# Variants of a minibinder against peptidyl-tRNA hydrolase

The target is a eukaryotic peptidyl-tRNA hydrolase.

Target sequence: MADAGNPNEEMKLVLVVNEELGMTAGKIAAQCSHATLAVYQSLGPNHRAVLRRWESEGQKKIALKCRSATELRQLAAAAKAARLPHFIVEDAGRTQVAAGSCTVIAIGPAPESAVNAVTGALRLL

Starting binder sequence: GNMLPMERVKILKKFLPRFLKLEELSKGDPKLAKKVEKALDKFLEKDSKFMDENEDVSDSVDKKNQEKNLKKLAKILEKAEAKVAAAQ

Folding the sequences together gives this model.
């Protein structure tokens, strides 16, 4: 993921929200903010070129939705397989579900085509 | 190295619809739903371990190991499908 890729291709970060949880707009905003910060803080020197481009281009973010924690967990596995930065957020204050209460995943920042390989079938939030 | 990232993404996407169906079919049965959840945990943990263990192997070895891993992942899912079918 260190490769900044095609200079004509935009960098983006995608946030995928688990719609099943019925979160309010304010909760979604907080969870997405948490996911973005967490993935940003996870970036190391190998991500510097992509990060610089994403920041200079306006930090493009796209919010998508999915239907379940299962989809979020499989998105995390796909992001790992694609070697993309990602972070899953769990809402400890709202859930009784063992081991799988996922609210949002952030994927990226990365070249748009790489992120689309993981998330391209999902609908906008 | 590992299998091409796009190939792995495609493989994982093939399994997703089957797990989603199992979750739907197990919805009204908490014991069965817990078994489906455990199967997904095992599936994801095994695949994550596979990716970590195969980071630095040749492409030809990676392909052979991927086929073995896919058989093991499919078996986890098939066992869960059989349990859900038996409960119907």
């Amino acid at each position: 993921m260190a490769d900044a890729g095609n200079p004509n291709e935009e960098m983006k970060l995608v946030l995928v929200v688990n719609e099943e949880l019925g979160m309010t707009a304010g909760k979604i905003a907080a969870q997405c903010s948490h996911a973005t910060l967490a993935v940003y803080q996870s970036l190391g020197p190998n991500h510097r070129a992509v990060l610089r481009r994403w920041e200079s281009e306006g930090q493009k973010k796209i919010a998508l939705k999915c239907r379940s924690a299962t989809e979020l967990r499989q998105l995390a596995a796909a992001a790992k397989a694609a070697r993309l930065p990602h972070f899953i957020v769990e809402d400890a204050g709202r859930t009784q579900v063992a081991a799988g209460s996922c609210t949002v995943i952030a994927i990226g920042p990365a070249p748009e085509s790489a992120v689309n390989a993981v998330t391209g079938a999902l609908r906008l939030l | 190295g590992n299998m091409l990232p796009m190939e792995r993404v495609k493989i994982l996407k093939k399994f997703l619809p089957r797990f989603l169906k199992l979750e739907e079919l197990s919805k009204g049965d908490p014991k069965l739903a817990k078994k489906v959840e455990k199967a997904l945990d095992k599936f994801l943990e095994k695949d994550s371990k596979f990716m970590d263990e195969n980071e630095d192997v040749s492409d030809s070895v990676d392909k052979k190991n991927q086929e073995k891993n896919l058989k093991k992942l499919a078996k986890i899912l098939e066992k869960a499908e059989a349990k859900v079918a038996a409960a119907q």

No experiment stands behind the structures or binding outcomes below; all are predictions.

1. Binder residue L16, in helix 1, rests against the target's E71 and Q74. Is L16F an upgrade? Yes, it is predicted to be a large one, and this variant becomes the parent sequence, the design on which changes are made. F16 gives up E71, still lies against Q74 and adds a backbone hydrogen bond to it. The broad aromatic ring probably covers the glutamine better than leucine does.

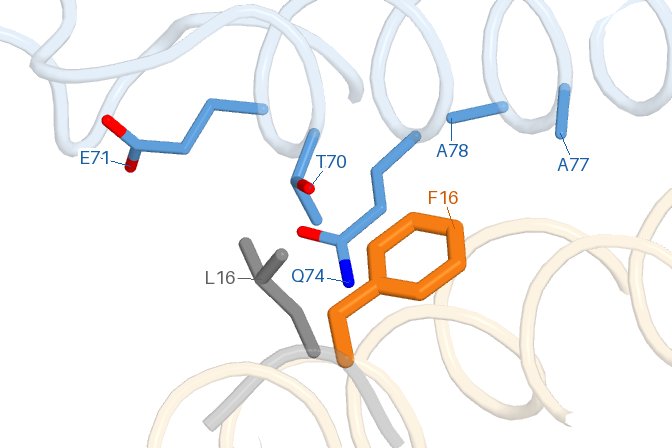
L16F is shown with the old side chain in gray, the new one in orange, and target residues T70, E71, Q74, A77 and A78 in blue. Dashes in these pictures mark polar contacts in a single prediction; a bond that most other predictions lack is treated as absent in the text.

2. The binder's F19, in helix 1, grazes target Q74, while its L44, in helix 2, leans on target R73. Does F19V+L44Y leave affinity intact? No, predicted affinity drops, and the parent sequence stays. V19 only brushes target T70 and Q74, and Y44 spreads over R73, Q74 and A77. Binder F16 gains target A78, but binder L20 and L40 lose E71 and T70, respectively. The larger tyrosine may displace its neighbours, though its effect cannot be separated from the loss of the ring at 19.

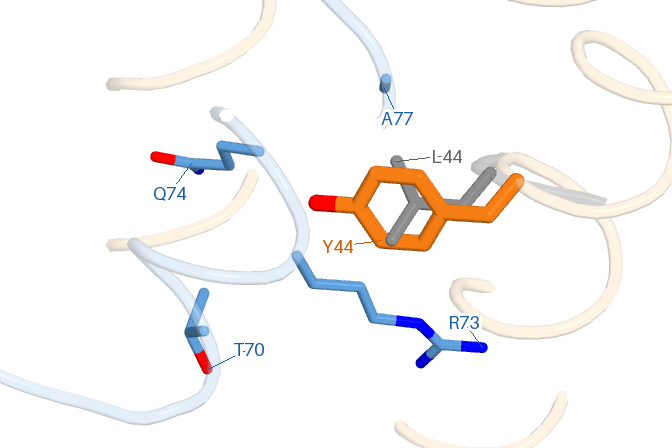
L44Y is shown beside target residues T70, R73, Q74 and A77.

3. E55 lies in a binder loop, in marginal contact with target R83. What is the binding outcome of E55A? Predicted binding is essentially unchanged, and the change is not kept. A55 has no lasting contact with the target. Glutamate can pair with arginine, but this loose encounter seems to contribute little.

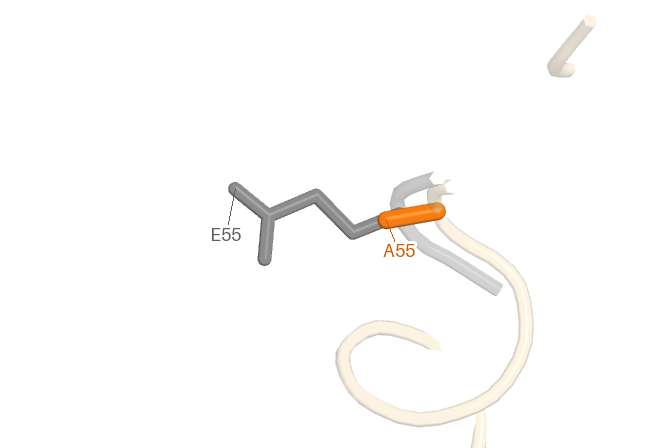
E55A is shown with no target residue near enough to draw.

4. D62, in the binder's helix 3, makes no consistent contact with the target. Does D62F bring about stronger binding than that of the parent sequence? Yes, stronger binding is predicted, and D62F is carried forward. F62 itself only skims target R83, while binder N54 gains a backbone hydrogen bond to R83 and binder F16 settles against target A78. Any benefit may therefore be indirect, through a small shift in how the binder sits.

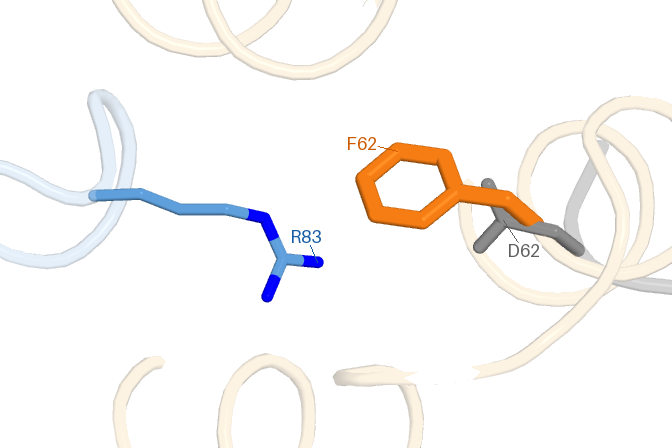
D62F is shown beside target residue R83.

5. The binder's D47, in helix 2, just reaches target A77. Does binding rise after D47F? No, predicted binding falls sharply, and D47 stays. F47 presses on target A81, and binder L12 gains packing against A77 and A78. However, binder M6 loses target A82, binder N54 loses its hydrogen bond to R83, and binder R8 ends up near that same target arginine. The ring plausibly shifts the interface, trading useful contacts for repulsion between positive charges.

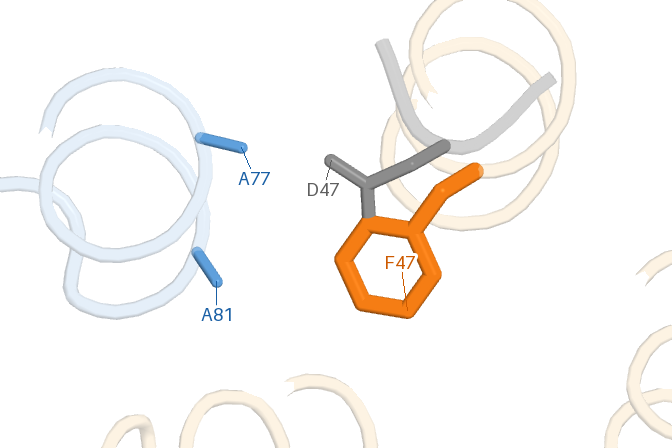
D47F is shown beside target residues A77 and A81.

6. In the binder's helix 1, P5 lightly contacts target A81 and R83, and K13 hydrogen-bonds to the backbone of target A117. Is P5L+K13L an upgrade? No, it is computed to be a severe downgrade and is dropped. L5 lies against R83, while L13 only grazes target A117 and V118. Binder M6 and F16 also lose target A82 and A78, respectively. Leucine's side chain cannot donate a hydrogen bond, which makes K13L the likelier cause, although this trial alone cannot divide the blame.

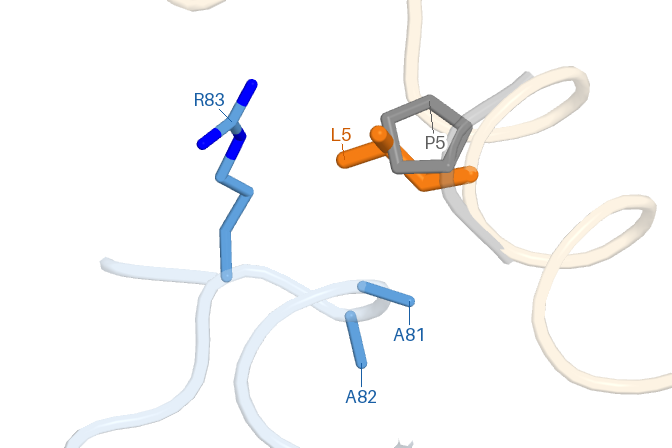
P5L is shown beside target residues A81, A82 and R83.

7. Binder L12, in helix 1, brushes target A77 and A81, and binder S48, in helix 2, hydrogen-bonds to target K80. Does L12F+S48Q leave affinity intact? No, predicted affinity drops steeply, and neither change is kept. The binder cannot be placed reliably on the target, so there are no new contacts to read. Both replacements are larger and might crowd the target helix, but either could be responsible.

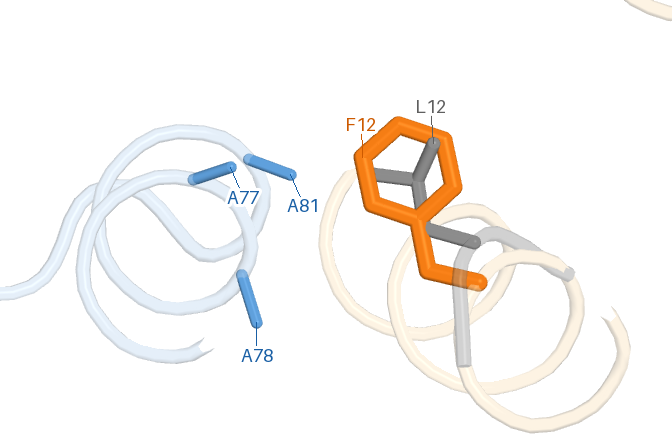
L12F is shown beside target residues A77, A78 and A81.

8. D41, in the binder's helix 2, forms a salt bridge with target R73. How does binding fare with D41E? It is predicted to be badly impaired, so D41 remains. No trustworthy bound arrangement emerges to explain why. Glutamate keeps the charge and adds just one methylene group, which suggests that reach and geometry matter here as well as charge.

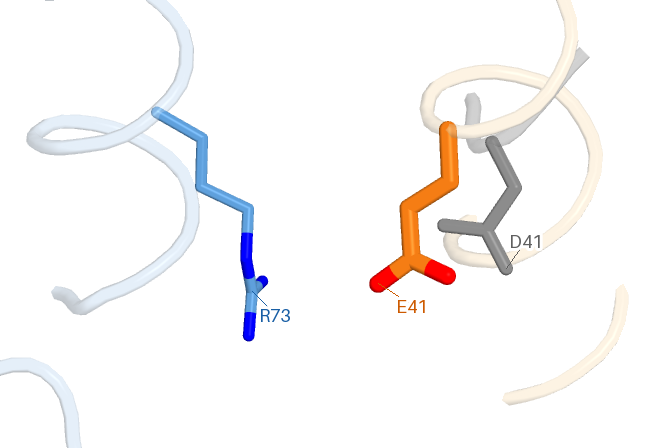
D41E is shown beside target residue R73.

9. The binder's L40, in helix 2, sits against target T70, whereas its E67, in helix 3, has no stable target contact. Does L40F+E67K give stronger binding than the parent sequence? Yes, modelled binding strengthens, and both changes are carried forward. F40 spans target T70, R73 and Q74, and K67 remains off the interface. Binder L20 gains target Q74, while binder F16 loses A78. The ring's wider coverage is a plausible explanation, but the charge reversal at 67 may also contribute.

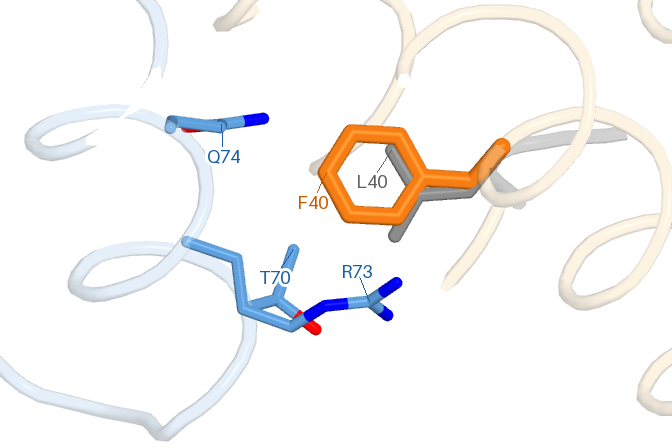
L40F is shown beside target residues T70, R73 and Q74.

10. Binder F40 now lies across target T70, R73 and Q74. Does binding rise after F40E? No, computed binding falls a long way, and F40 is retained. E40 hydrogen-bonds to Q74 but loses the ring's packing. Binder V9 gains target A78, while binder M6 and E23 stop packing against A82 and T70, respectively. Although the target residues around position 40 are polar, their carbon portions apparently favor a hydrophobic cover over a charged partner.

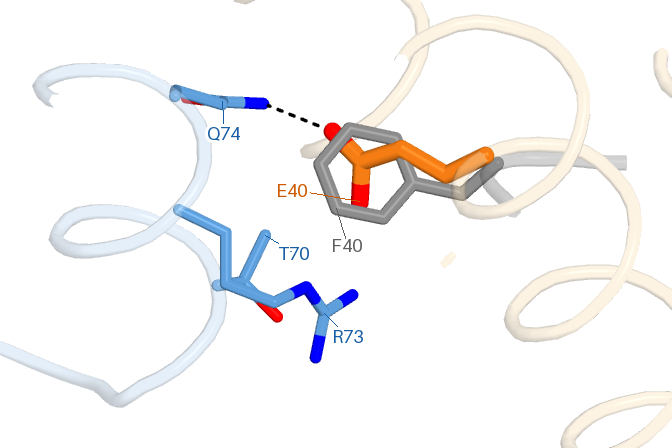
F40E is shown beside target residues T70, R73 and Q74.

11. In the binder's helix 1, F19 skims target Q74, and L20 nestles against target T70, E71 and Q74. Is F19N+L20Y an upgrade? No, the prediction is a major downgrade, and the parent sequence stands. The modelled complex is too uncertain to show new contacts. Tyrosine may be too bulky at 20, or asparagine, a poor helix former, may weaken the fold at 19; the pair leaves this open.

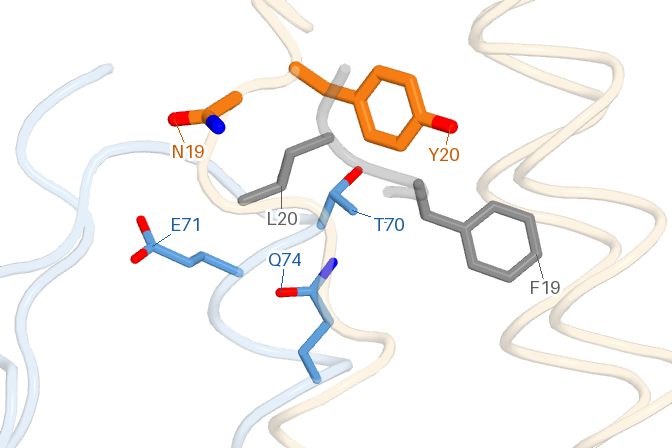
F19N+L20Y is shown beside target residues T70, E71 and Q74.

12. The binder's loop residue E55 still makes only glancing contact with target R83. Does E55Q leave affinity intact? Yes, predicted affinity is about the same, and the parent sequence is unchanged. Q55 grazes R83 much as glutamate does, though binder N54 loses its backbone hydrogen bond to that residue. Together with E55A, this suggests that the charge at 55 is dispensable, and the N54 bond does not look essential either.

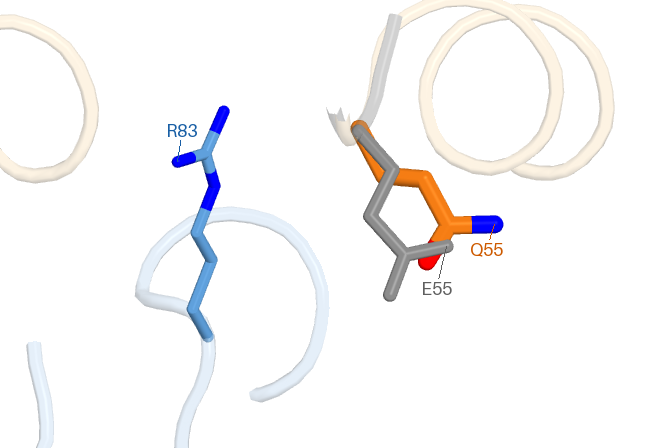
E55Q is shown beside target residue R83.

13. Binder K13 donates a hydrogen bond to the backbone of target A117. What is the binding outcome of K13L alone? Predicted binding is greatly impaired, and K13 stays. L13 makes only faint contact with target A117 and V118, and no other contacts shift. The lost hydrogen bond is thus the likely cause, and it could be enough to account for trial 6 as well.

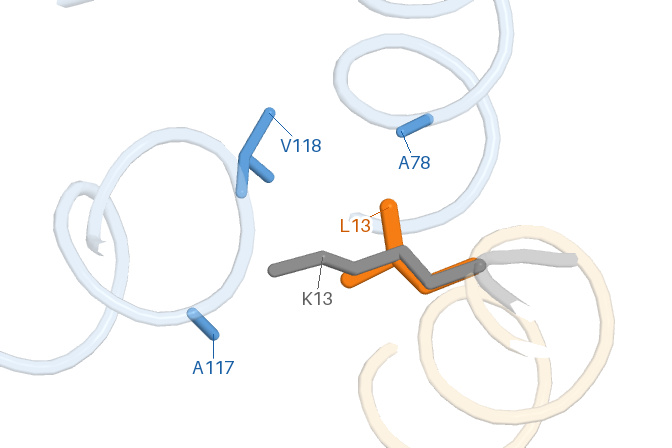
K13L is shown beside target residues A78, A117 and V118.

14. L44, in the binder's helix 2, rests on target R73. Does L44W bring about stronger binding than that of the parent sequence? No, binding is expected to weaken greatly, and the change is discarded. W44 lies against target A77 instead of R73, and binder M6 loses target A82. As with the tyrosine in trial 2, a large aromatic side chain may disturb a fit that suits leucine.

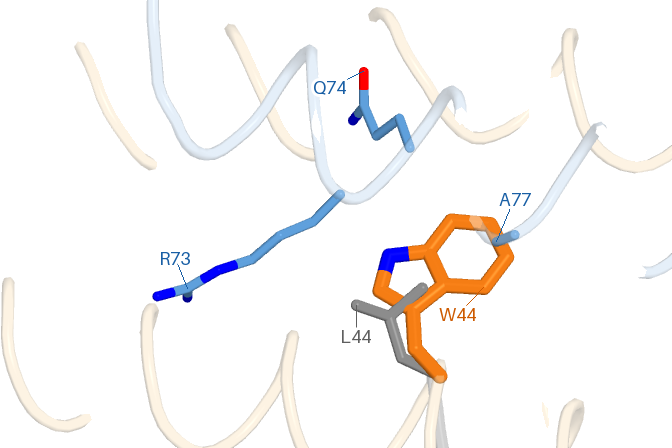
L44W is shown beside target residues R73, Q74 and A77.

15. Binder F16 lies against target Q74 and makes a backbone hydrogen bond to it. Does binding rise after F16N? No, it is predicted to fall heavily, so F16 is kept. N16 preserves both kinds of contact with Q74, while binder V9 gains target V118 and binder M6 loses A82. These contacts hardly explain so large a loss. Since both leucine and asparagine fare much worse than phenylalanine, the ring's broad nonpolar surface probably matters more than the hydrogen bond.

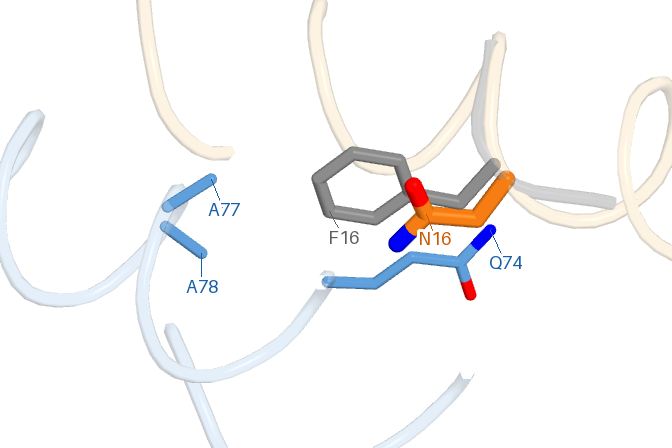
F16N is shown beside target residues Q74, A77 and A78.

16. In the parent sequence, P5 of helix 1 sits against target A82, and F62 of helix 3 brushes target R83. Is P5L+F62E an upgrade? No, it is predicted to be more of a sidegrade and is not adopted. L5 contacts both A82 and R83, while E62 has no persistent target contact. Binder M51 gains a backbone hydrogen bond to R83, and binder E55 packs against that arginine too. Both changes may be neutral, or gains around R83 may offset the loss of the ring.

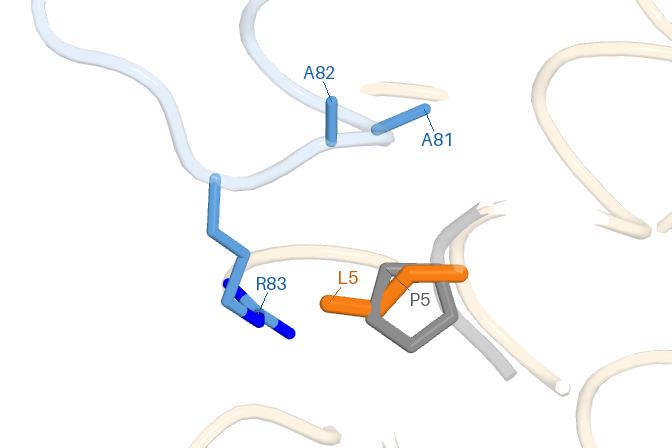
P5L is shown beside target residues A81, A82 and R83.

The best design overall is the variant from trial 9, which carries L16F+L40F+D62F+E67K. It is predicted to bind far better than the starting binder, and its interface is modelled with confidence.

Final binder sequence: GNMLPMERVKILKKFFPRFLKLEELSKGDPKLAKKVEKAFDKFLEKDSKFMDENEDVSDSVFKKNQKKNLKKLAKILEKAEAKVAAAQ

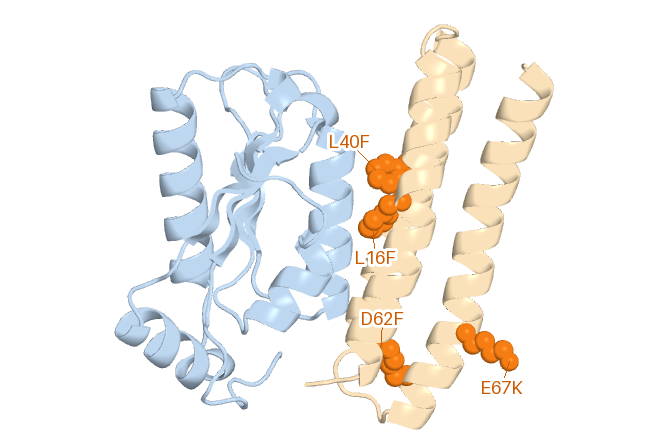
The final complex is shown with the target in pale blue, the binder in pale orange, and the side chains that differ from the start as orange spheres.

The predictions favor a binder whose first two helices lay hydrophobic side chains along the target helix running from T70 to A82. Around target T70, R73 and Q74, they favor phenylalanine at binder positions 16 and 40, with leucine at 20 and 44. Toward the other end, binder P5, M6, R8, V9 and M51 cover target A81 and A82, and M6 also reaches A114 and A117.

The favored polar anchors are lysine at binder position 13, for the backbone of target A117, and aspartate rather than glutamate at 41, for target R73. Binder E23 hydrogen-bonds to target T70, and binder S48 and D52 engage target K80, though none of these is tested alone. Position 55 tolerates alanine or glutamine, and phenylalanine at 62 helps but may be replaceable.

The predictions argue against asparagine at binder position 16, glutamate at 40, leucine at 13, and aromatic bulk at 44 or 47. They also disfavor L12F+S48Q and F19N+L20Y, each judged only as a pair. A larger side chain appears to help only where it fits without unsettling the rest of the interface.